Mutating a nanobody against GTP cyclohydrolase 1 feedback regulatory protein

The target was GTP cyclohydrolase 1 feedback regulatory protein from Xenopus tropicalis.

Target sequence: MPYVLISTQIRMETGPTIVGDEFSDTQLMAQLEADKRTVLGNNFSEYCVNEPPRVTLNKLEKLGYRVVSMTGVGQTLVWCLHKE

Starting nanobody, numbered sequentially: EVQLLESGGGEVQPGGSLRLSCAASGFAFSNAPMSWYRQAPGKQREWVSTITRKGRAYYAESVKGRFTISRDNAKNTLYLQMSSLRAEDTAVYYCAALVEEDGDDWFDYYWGQGTLVTVKP

Predicted complex (target, then binder):
């Protein structure tokens, strides 16, 4: 996968950080130790880690990802990362 | 100094079994997710399996049901039990760790030197 999105709705100090969805790469989700959870009211799952986005970003850097963009949408911060 | 040392490779017949080990030192083993990768001649290195700190295991589709990853935190050792081996499993197998440095939320990724597994035709 060329791009990864991570996001948080919570202050940057605490998390949780959303790191994937139902179609995310299994290797990456395993390496981030993400927990899969089902979003209530939808047939949709997401992967979360119980850590602030800074920690997740530091892991992604060592896994070969680089931040290419960041934005805020409402109360959500979103980072877009790319690996080669 | 972080060190990862794989062992247990060798030659086997198709359908055979091998158990790989990775002895780890120089970091808090129980605090790192651990992975196996493999590289066949002329191919790119590919992910095989990862085990989390809590012991949850994940596998590439090509090895599901045939390989079992495990860890022994008391011995600082990662294992890969391989069964029902096929010719396409022939590769150098590498142990890898994503290691957090204390107090920094800083990470480094470390590799072993590899152990060769050959499945005879």
């Amino acid at each position: 996968m060329p791009y990864v999105l991570i996001s948080t709705q919570i202050r940057m100090e605490t998390g949780p950080t959303i790191v994937g969805d139902e179609f995310s790469d299994t290797q990456l989700m395993a390496q981030l130790e993400a927990d899969k959870r089902t979003v209530l009211g939808n047939n949709f799952s997401e992967y979360c880690v119980n850590e602030p986005p800074r920690v997740t970003l530091n892991k992604l850097e060592k896994l070969g990802y680089r931040v290419v963009s960041m934005t805020g949408v409402g109360q959500t911060l979103v980072w877009c990362l790319h690996k080669e | 100094e972080v060190q990862l040392l794989e062992s247990g490779g060798g030659e086997v017949q198709p359908g055979g079994s091998l158990r790989l080990s990775c002895a780890a030192s120089g970091f808090a083993f129980s605090n790192a997710p651990m992975s196996w990768y493999r590289q066949a001649p002329g191919k790119q290195r590919e992910w095989v399996s990862t085990i989390t700190r809590k012991g949850r295991a994940y596998y590439a589709e090509s090895v599901k049901g045939r390989f079992t990853i495990s860890r022994d935190n008391a011995k600082n050792t990662l294992y890969l039990q391989m069964s029902s081996l096929r010719a396409e499993d022939t590769a150098v197998y590498y142990c890898a760790a994503l290691v957090e440095e204390d107090g920094d939320d800083w990470f480094d990724y470390y590799w072993g030197q590899g152990t060769l597994v050959t499945v005879k035709p």

None of these binders was made or tested; all structures and binding effects are predictions.

Round 1 gave the binder threonine in place of Ser30, lysine in place of Arg56 and leucine in place of Trp106. Only Arg56 had a steady contact, a salt bridge to target Asp35. In predicted binding, these mutations made the binder superior to the starting design, and it became the baseline. The bridge vanished, Thr30 made no lasting contact and Leu106 only grazed target Asn58, so the contacts did not explain the gain.

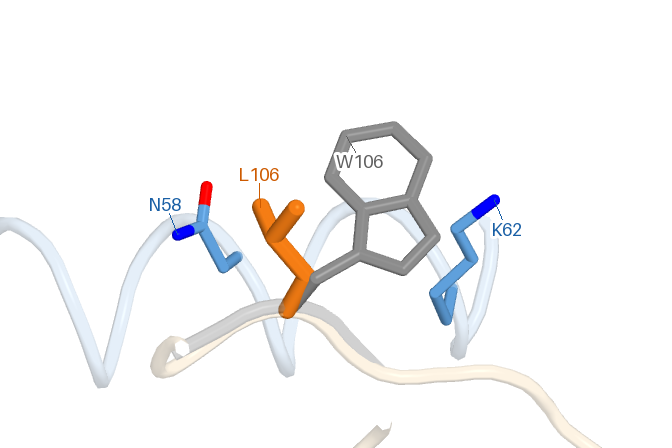
Leucine in place of binder Trp106, with the old side chain gray, the new one orange, and target Asn58 and Lys62 blue. Dashes in these pictures mark polar contacts in a single prediction; some don't hold up in repeat predictions, and the text doesn't count them.

Round 2 put serine in place of Leu106, glutamine in place of Phe107 and tyrosine in place of Asp108, all in the binder's CDR3 loop. Leu106 had brushed target Asn58, Phe107 had rested against target Val55, Asn58 and Lys59, and Asp108 had paired with target Lys62. The variant showed greatly reduced predicted binding and was dropped. It could not be placed reliably on the target, perhaps because it lost an aromatic ring and a salt bridge together.

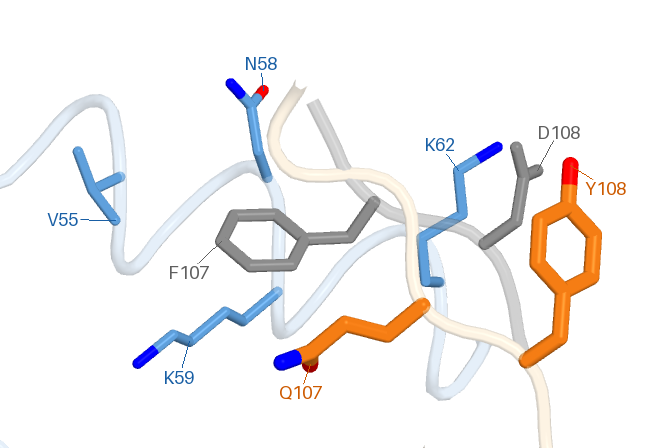
Glutamine and tyrosine in place of binder Phe107 and Asp108, with target Val55, Asn58, Lys59 and Lys62.

Round 3 tried glutamate in place of binder Asp108, the partner of target Lys62. This was expected to leave binding as it was, and the baseline stood. Glu108 formed the same salt bridge, suggesting that the flexible lysine could accommodate either length of acid.

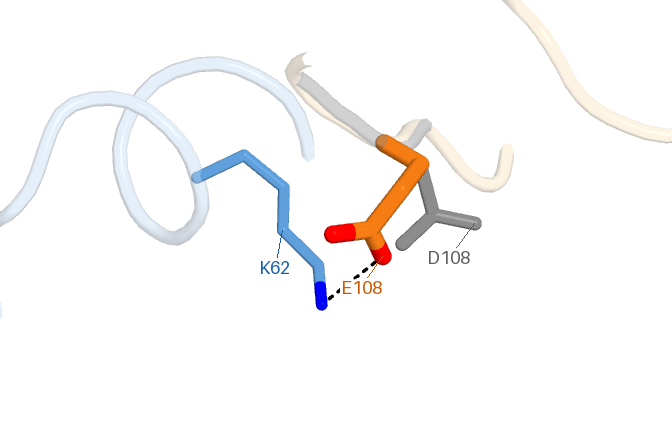
Glutamate in place of binder Asp108, with target Lys62.

Round 4 gave the binder valine in place of Pro33 in CDR1, tryptophan in place of Leu106 and phenylalanine in place of Tyr109. Pro33 had touched target Glu33, Leu106 had grazed target Asn58, and Tyr109 had hydrogen-bonded to target Gln31 while leaning on target Leu63. The computed verdict for binding was no change, and nothing was kept. Val33 and Trp106 repeated the old contacts, while Phe109 retained only Leu63, hinting that the hydrogen bond was dispensable.

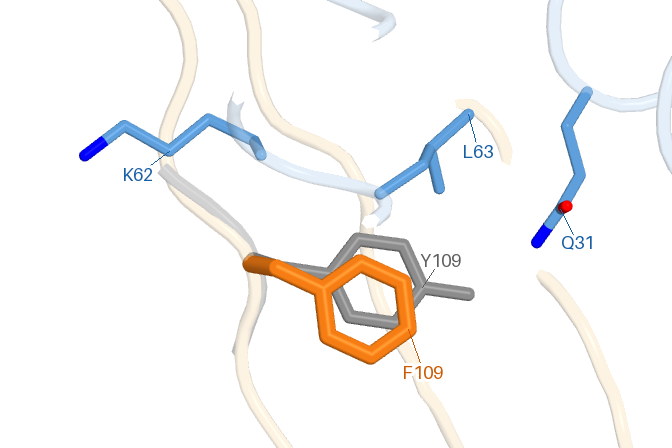
Phenylalanine in place of binder Tyr109, with target Gln31, Lys62 and Leu63.

Round 5 combined valine in place of binder Pro33, aspartate in place of Gly103 and tryptophan in place of Leu106. The proline had met target Glu33, the leucine had skimmed target Asn58, and the glycine had no steady partner. The binder was predicted to be on par with the baseline, which stayed. Trp106 now lay against target Asn58, Glu61 and Lys62, but contacts elsewhere came and went, possibly offsetting that broader packing.

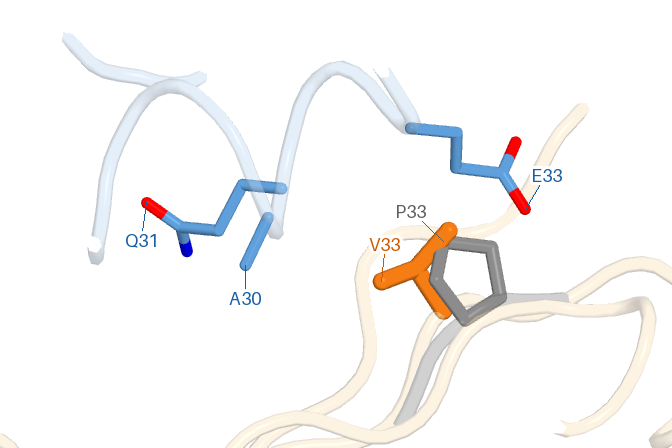
Valine in place of binder Pro33, with target Ala30, Gln31 and Glu33.

Round 6 isolated phenylalanine in place of binder Tyr109, which had contacted target Gln31 and Leu63. The variant showed unchanged predicted binding and was set aside. Without the hydroxyl, the hydrogen bond to Gln31 disappeared, although binder Thr50 now touched that residue. The ring still met Leu63, so the hydroxyl apparently contributed little.

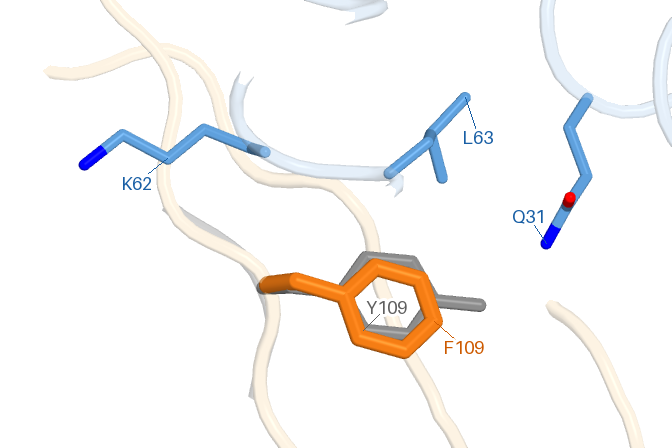
Phenylalanine in place of binder Tyr109, beside target Gln31, Lys62 and Leu63.

Round 7 put valine in place of binder Pro33, glycine in place of Asp105 and tryptophan in place of Phe107. Pro33 had touched target Glu33, and Phe107 target Val55, Asn58 and Lys59. Asp105 had made a salt bridge to target Arg54, a contact with Val55 and a backbone hydrogen bond to Asn58. The mutations were expected to leave binding unaltered and were not adopted. Gly105 kept only the backbone bond, Trp107 covered target Asn58, Lys59 and Lys62, and binder Asp108 lost its salt bridge. Packing by the larger ring and by binder Leu98 may have compensated for the missing charge pairs.

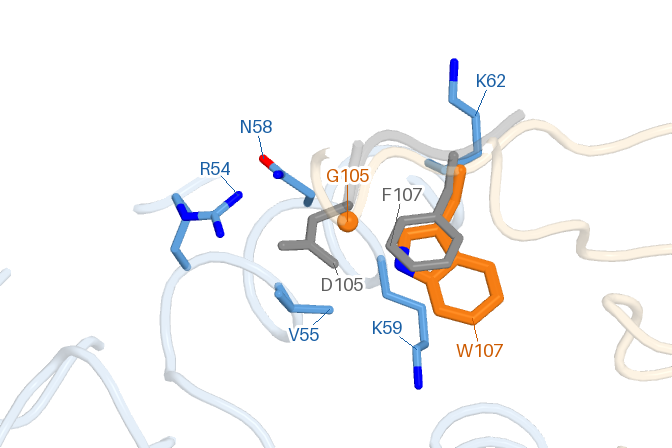
Tryptophan and glycine in place of binder Phe107 and Asp105, with target Arg54, Val55, Asn58, Lys59 and Lys62.

Round 8 introduced threonine in place of binder Tyr58 in CDR2, histidine in place of Glu100 and tyrosine in place of Phe107. Tyr58 had rested on target Thr26 and Ala30, and Phe107 on target Val55, Asn58 and Lys59; Glu100 had no steady contact. The computed verdict was severe impairment, so the baseline held. Tyr107 lost Asn58, both Thr58 and binder Trp47 lost Thr26, and His100 found no partner. An added hydroxyl can be costly to bury and may have suited position 107 poorly, but no mutation could be blamed alone.

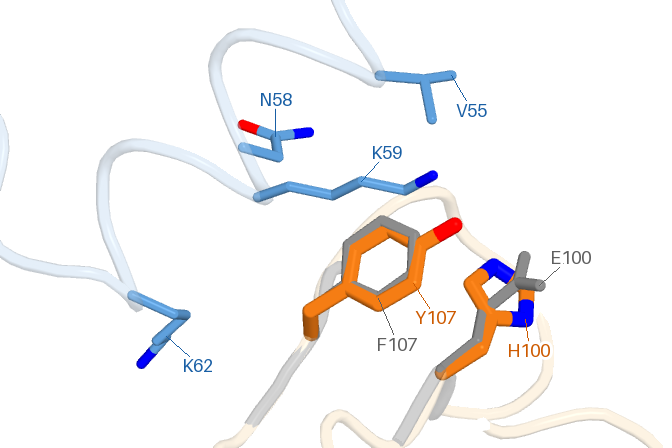
Tyrosine and histidine in place of binder Phe107 and Glu100, with target Val55, Asn58, Lys59 and Lys62.

Round 9 tried alanine in place of binder Pro33, phenylalanine in place of Arg53 and isoleucine in place of Tyr58. The first two had pressed against target Glu33, with Arg53 adding a salt bridge and a backbone hydrogen bond, while Tyr58 had touched target Thr26 and Ala30. In modelled binding, the result was far inferior to the baseline and was discarded. No dependable arrangement emerged. Leaving Glu33 without a positive partner was one plausible cause.

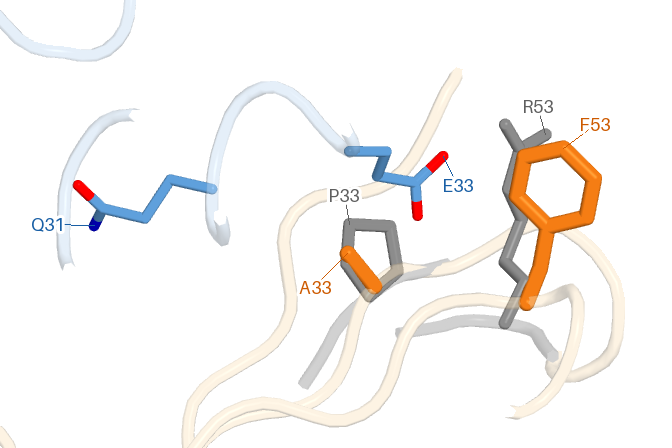
Phenylalanine and alanine in place of binder Arg53 and Pro33, with target Gln31 and Glu33.

Round 10 brought together valine in place of binder Pro33, threonine in place of Tyr58 and glutamate in place of Asp108. Their target partners had been Glu33, Thr26 with Ala30, and Lys62, respectively. The variant showed improved predicted binding and became the baseline. Of those partners only Thr26 was lost, while binder Thr50 reached target Gln31 and binder Leu98 reached target Leu63. The combination may have let the surfaces settle together better, though the credit could not be divided.

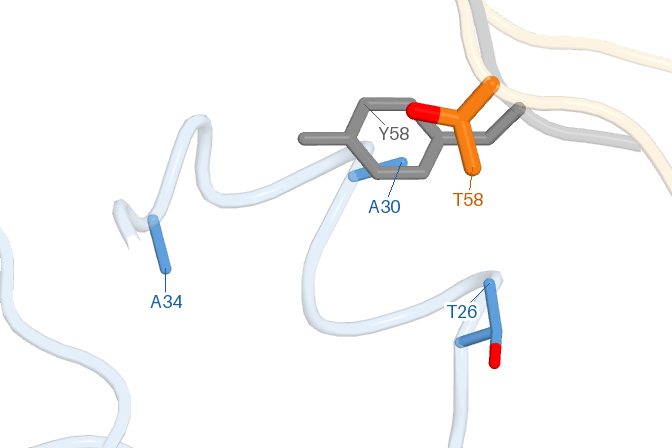
Threonine in place of binder Tyr58, with target Thr26, Ala30 and Ala34.

Round 11 put leucine in place of binder Thr50, lysine in place of Arg53 and threonine in place of Phe107. Thr50 had touched target Ala30 and Gln31, Arg53 had paired with target Glu33, and Phe107 had spanned target Val55, Asn58, Lys59 and Lys62. The mutations were expected to weaken binding and were dropped. Leu50 and Lys53 kept those partners, but Thr107 missed Val55, binder Asp105 lost Val55 and Asn58, and binder Glu100 approached target Glu33 and Glu51. Poorer packing and repulsion between acids probably contributed.

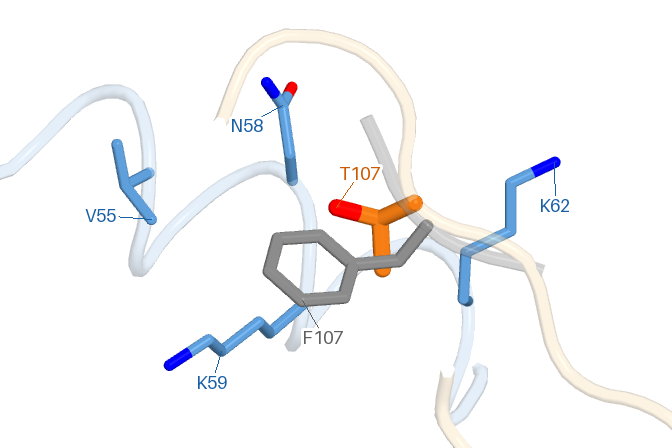
Threonine in place of binder Phe107, with target Val55, Asn58, Lys59 and Lys62.

Round 12 used aspartate in place of binder Arg53, asparagine in place of Leu98 and glycine in place of Phe107. These had engaged the target at Glu33, Leu63 and the helix from Val55 to Lys62, respectively. The predicted verdict for binding was severe impairment, and the baseline remained. The binder's position was too uncertain to read contacts from. An acid facing Glu33 and the loss of two hydrophobic side chains could each have hurt.

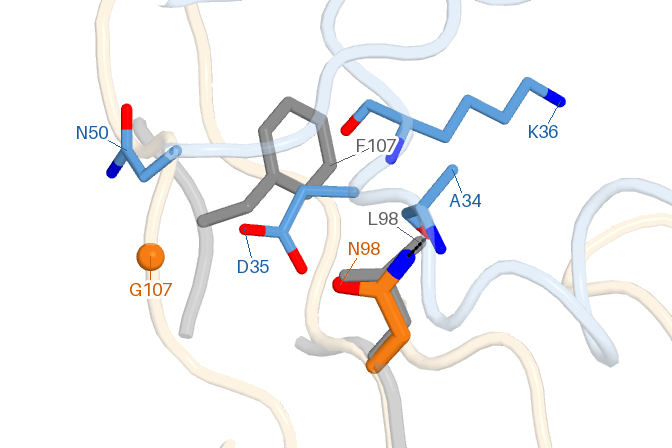
Glycine and asparagine in place of binder Phe107 and Leu98, with the old binder overlaid on the new pose and target Ala34, Asp35, Lys36 and Asn50 drawn.

Round 13 returned to phenylalanine in place of binder Tyr109, which had still contacted target Gln31 and Leu63. In predicted binding, this made the binder slightly superior to the baseline, and it was kept. Phe109 stayed on Leu63, and binder Ser35 now hydrogen-bonded to Gln31. That replacement bond, absent in round 6, might explain the small gain in this background.

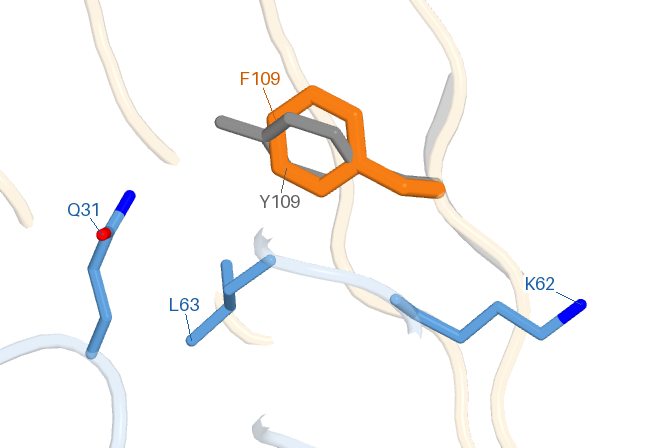
Phenylalanine in place of binder Tyr109, shown with target Gln31, Lys62 and Leu63.

Round 14 introduced glutamine in place of binder Ser35, histidine in place of Thr50 and tryptophan in place of Asp104. Ser35 had bonded to target Gln31, Thr50 had touched target Ala30 and Gln31, and Asp104 had no steady partner. The variant showed greatly reduced predicted binding and was not kept. Gln35 and His50 both hydrogen-bonded to Gln31, His50 also reached target Gln27, and Trp104 grazed target Arg54 and Asn58, while binder Trp47 lost target Thr26. Crowding around Gln31 was possible, but the contacts did not explain so large a loss.

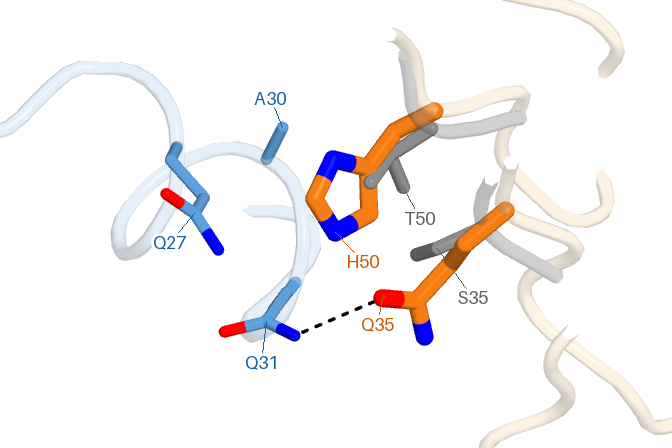
Histidine and glutamine in place of binder Thr50 and Ser35, with target Gln27, Ala30 and Gln31.

The best design came from round 13 and was predicted to bind far better than the start. It carried Thr30, Val33, Lys56, Thr58, Leu106, Glu108 and Phe109.

Final sequence: EVQLLESGGGEVQPGGSLRLSCAASGFAFTNAVMSWYRQAPGKQREWVSTITRKGKATYAESVKGRFTISRDNAKNTLYLQMSSLRAEDTAVYYCAALVEEDGDDLFEFYWGQGTLVTVKP

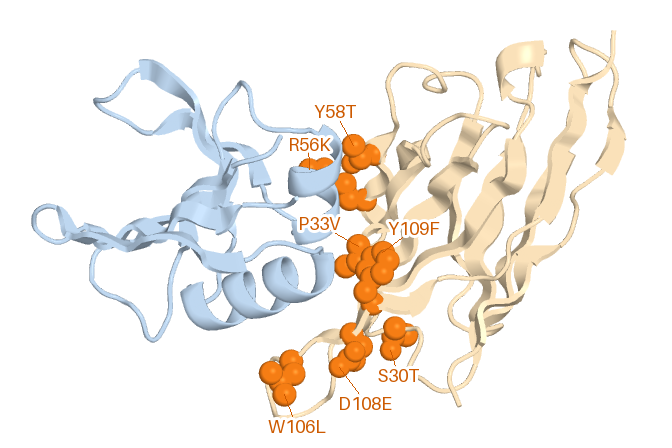
The final complex, with the target pale blue, the binder pale orange and side chains that differ from the start as orange spheres.

Against the target helix from Arg54 to Leu63, the predictions favored hydrophobic packing by binder Leu98, Phe107 and Phe109. At binder position 107, tryptophan was tolerated, whereas variants with glutamine, tyrosine, threonine or glycine fared worse, always alongside other mutations. Binder acids at 105 and 108 paired with target Arg54 and Lys62, although one variant lost both bridges at no net predicted cost.

Along target Thr26 to Glu33, the predictions favored a positive residue at binder position 53 facing Glu33, with compact side chains at binder positions 33, 35, 50 and 58. Binder Tyr37, Trp47 and Thr52 also carried this patch but were never varied. The combinations to avoid, by these predictions, were those that stripped the ring from 107, removed the positive charge from 53 or enlarged both 35 and 50.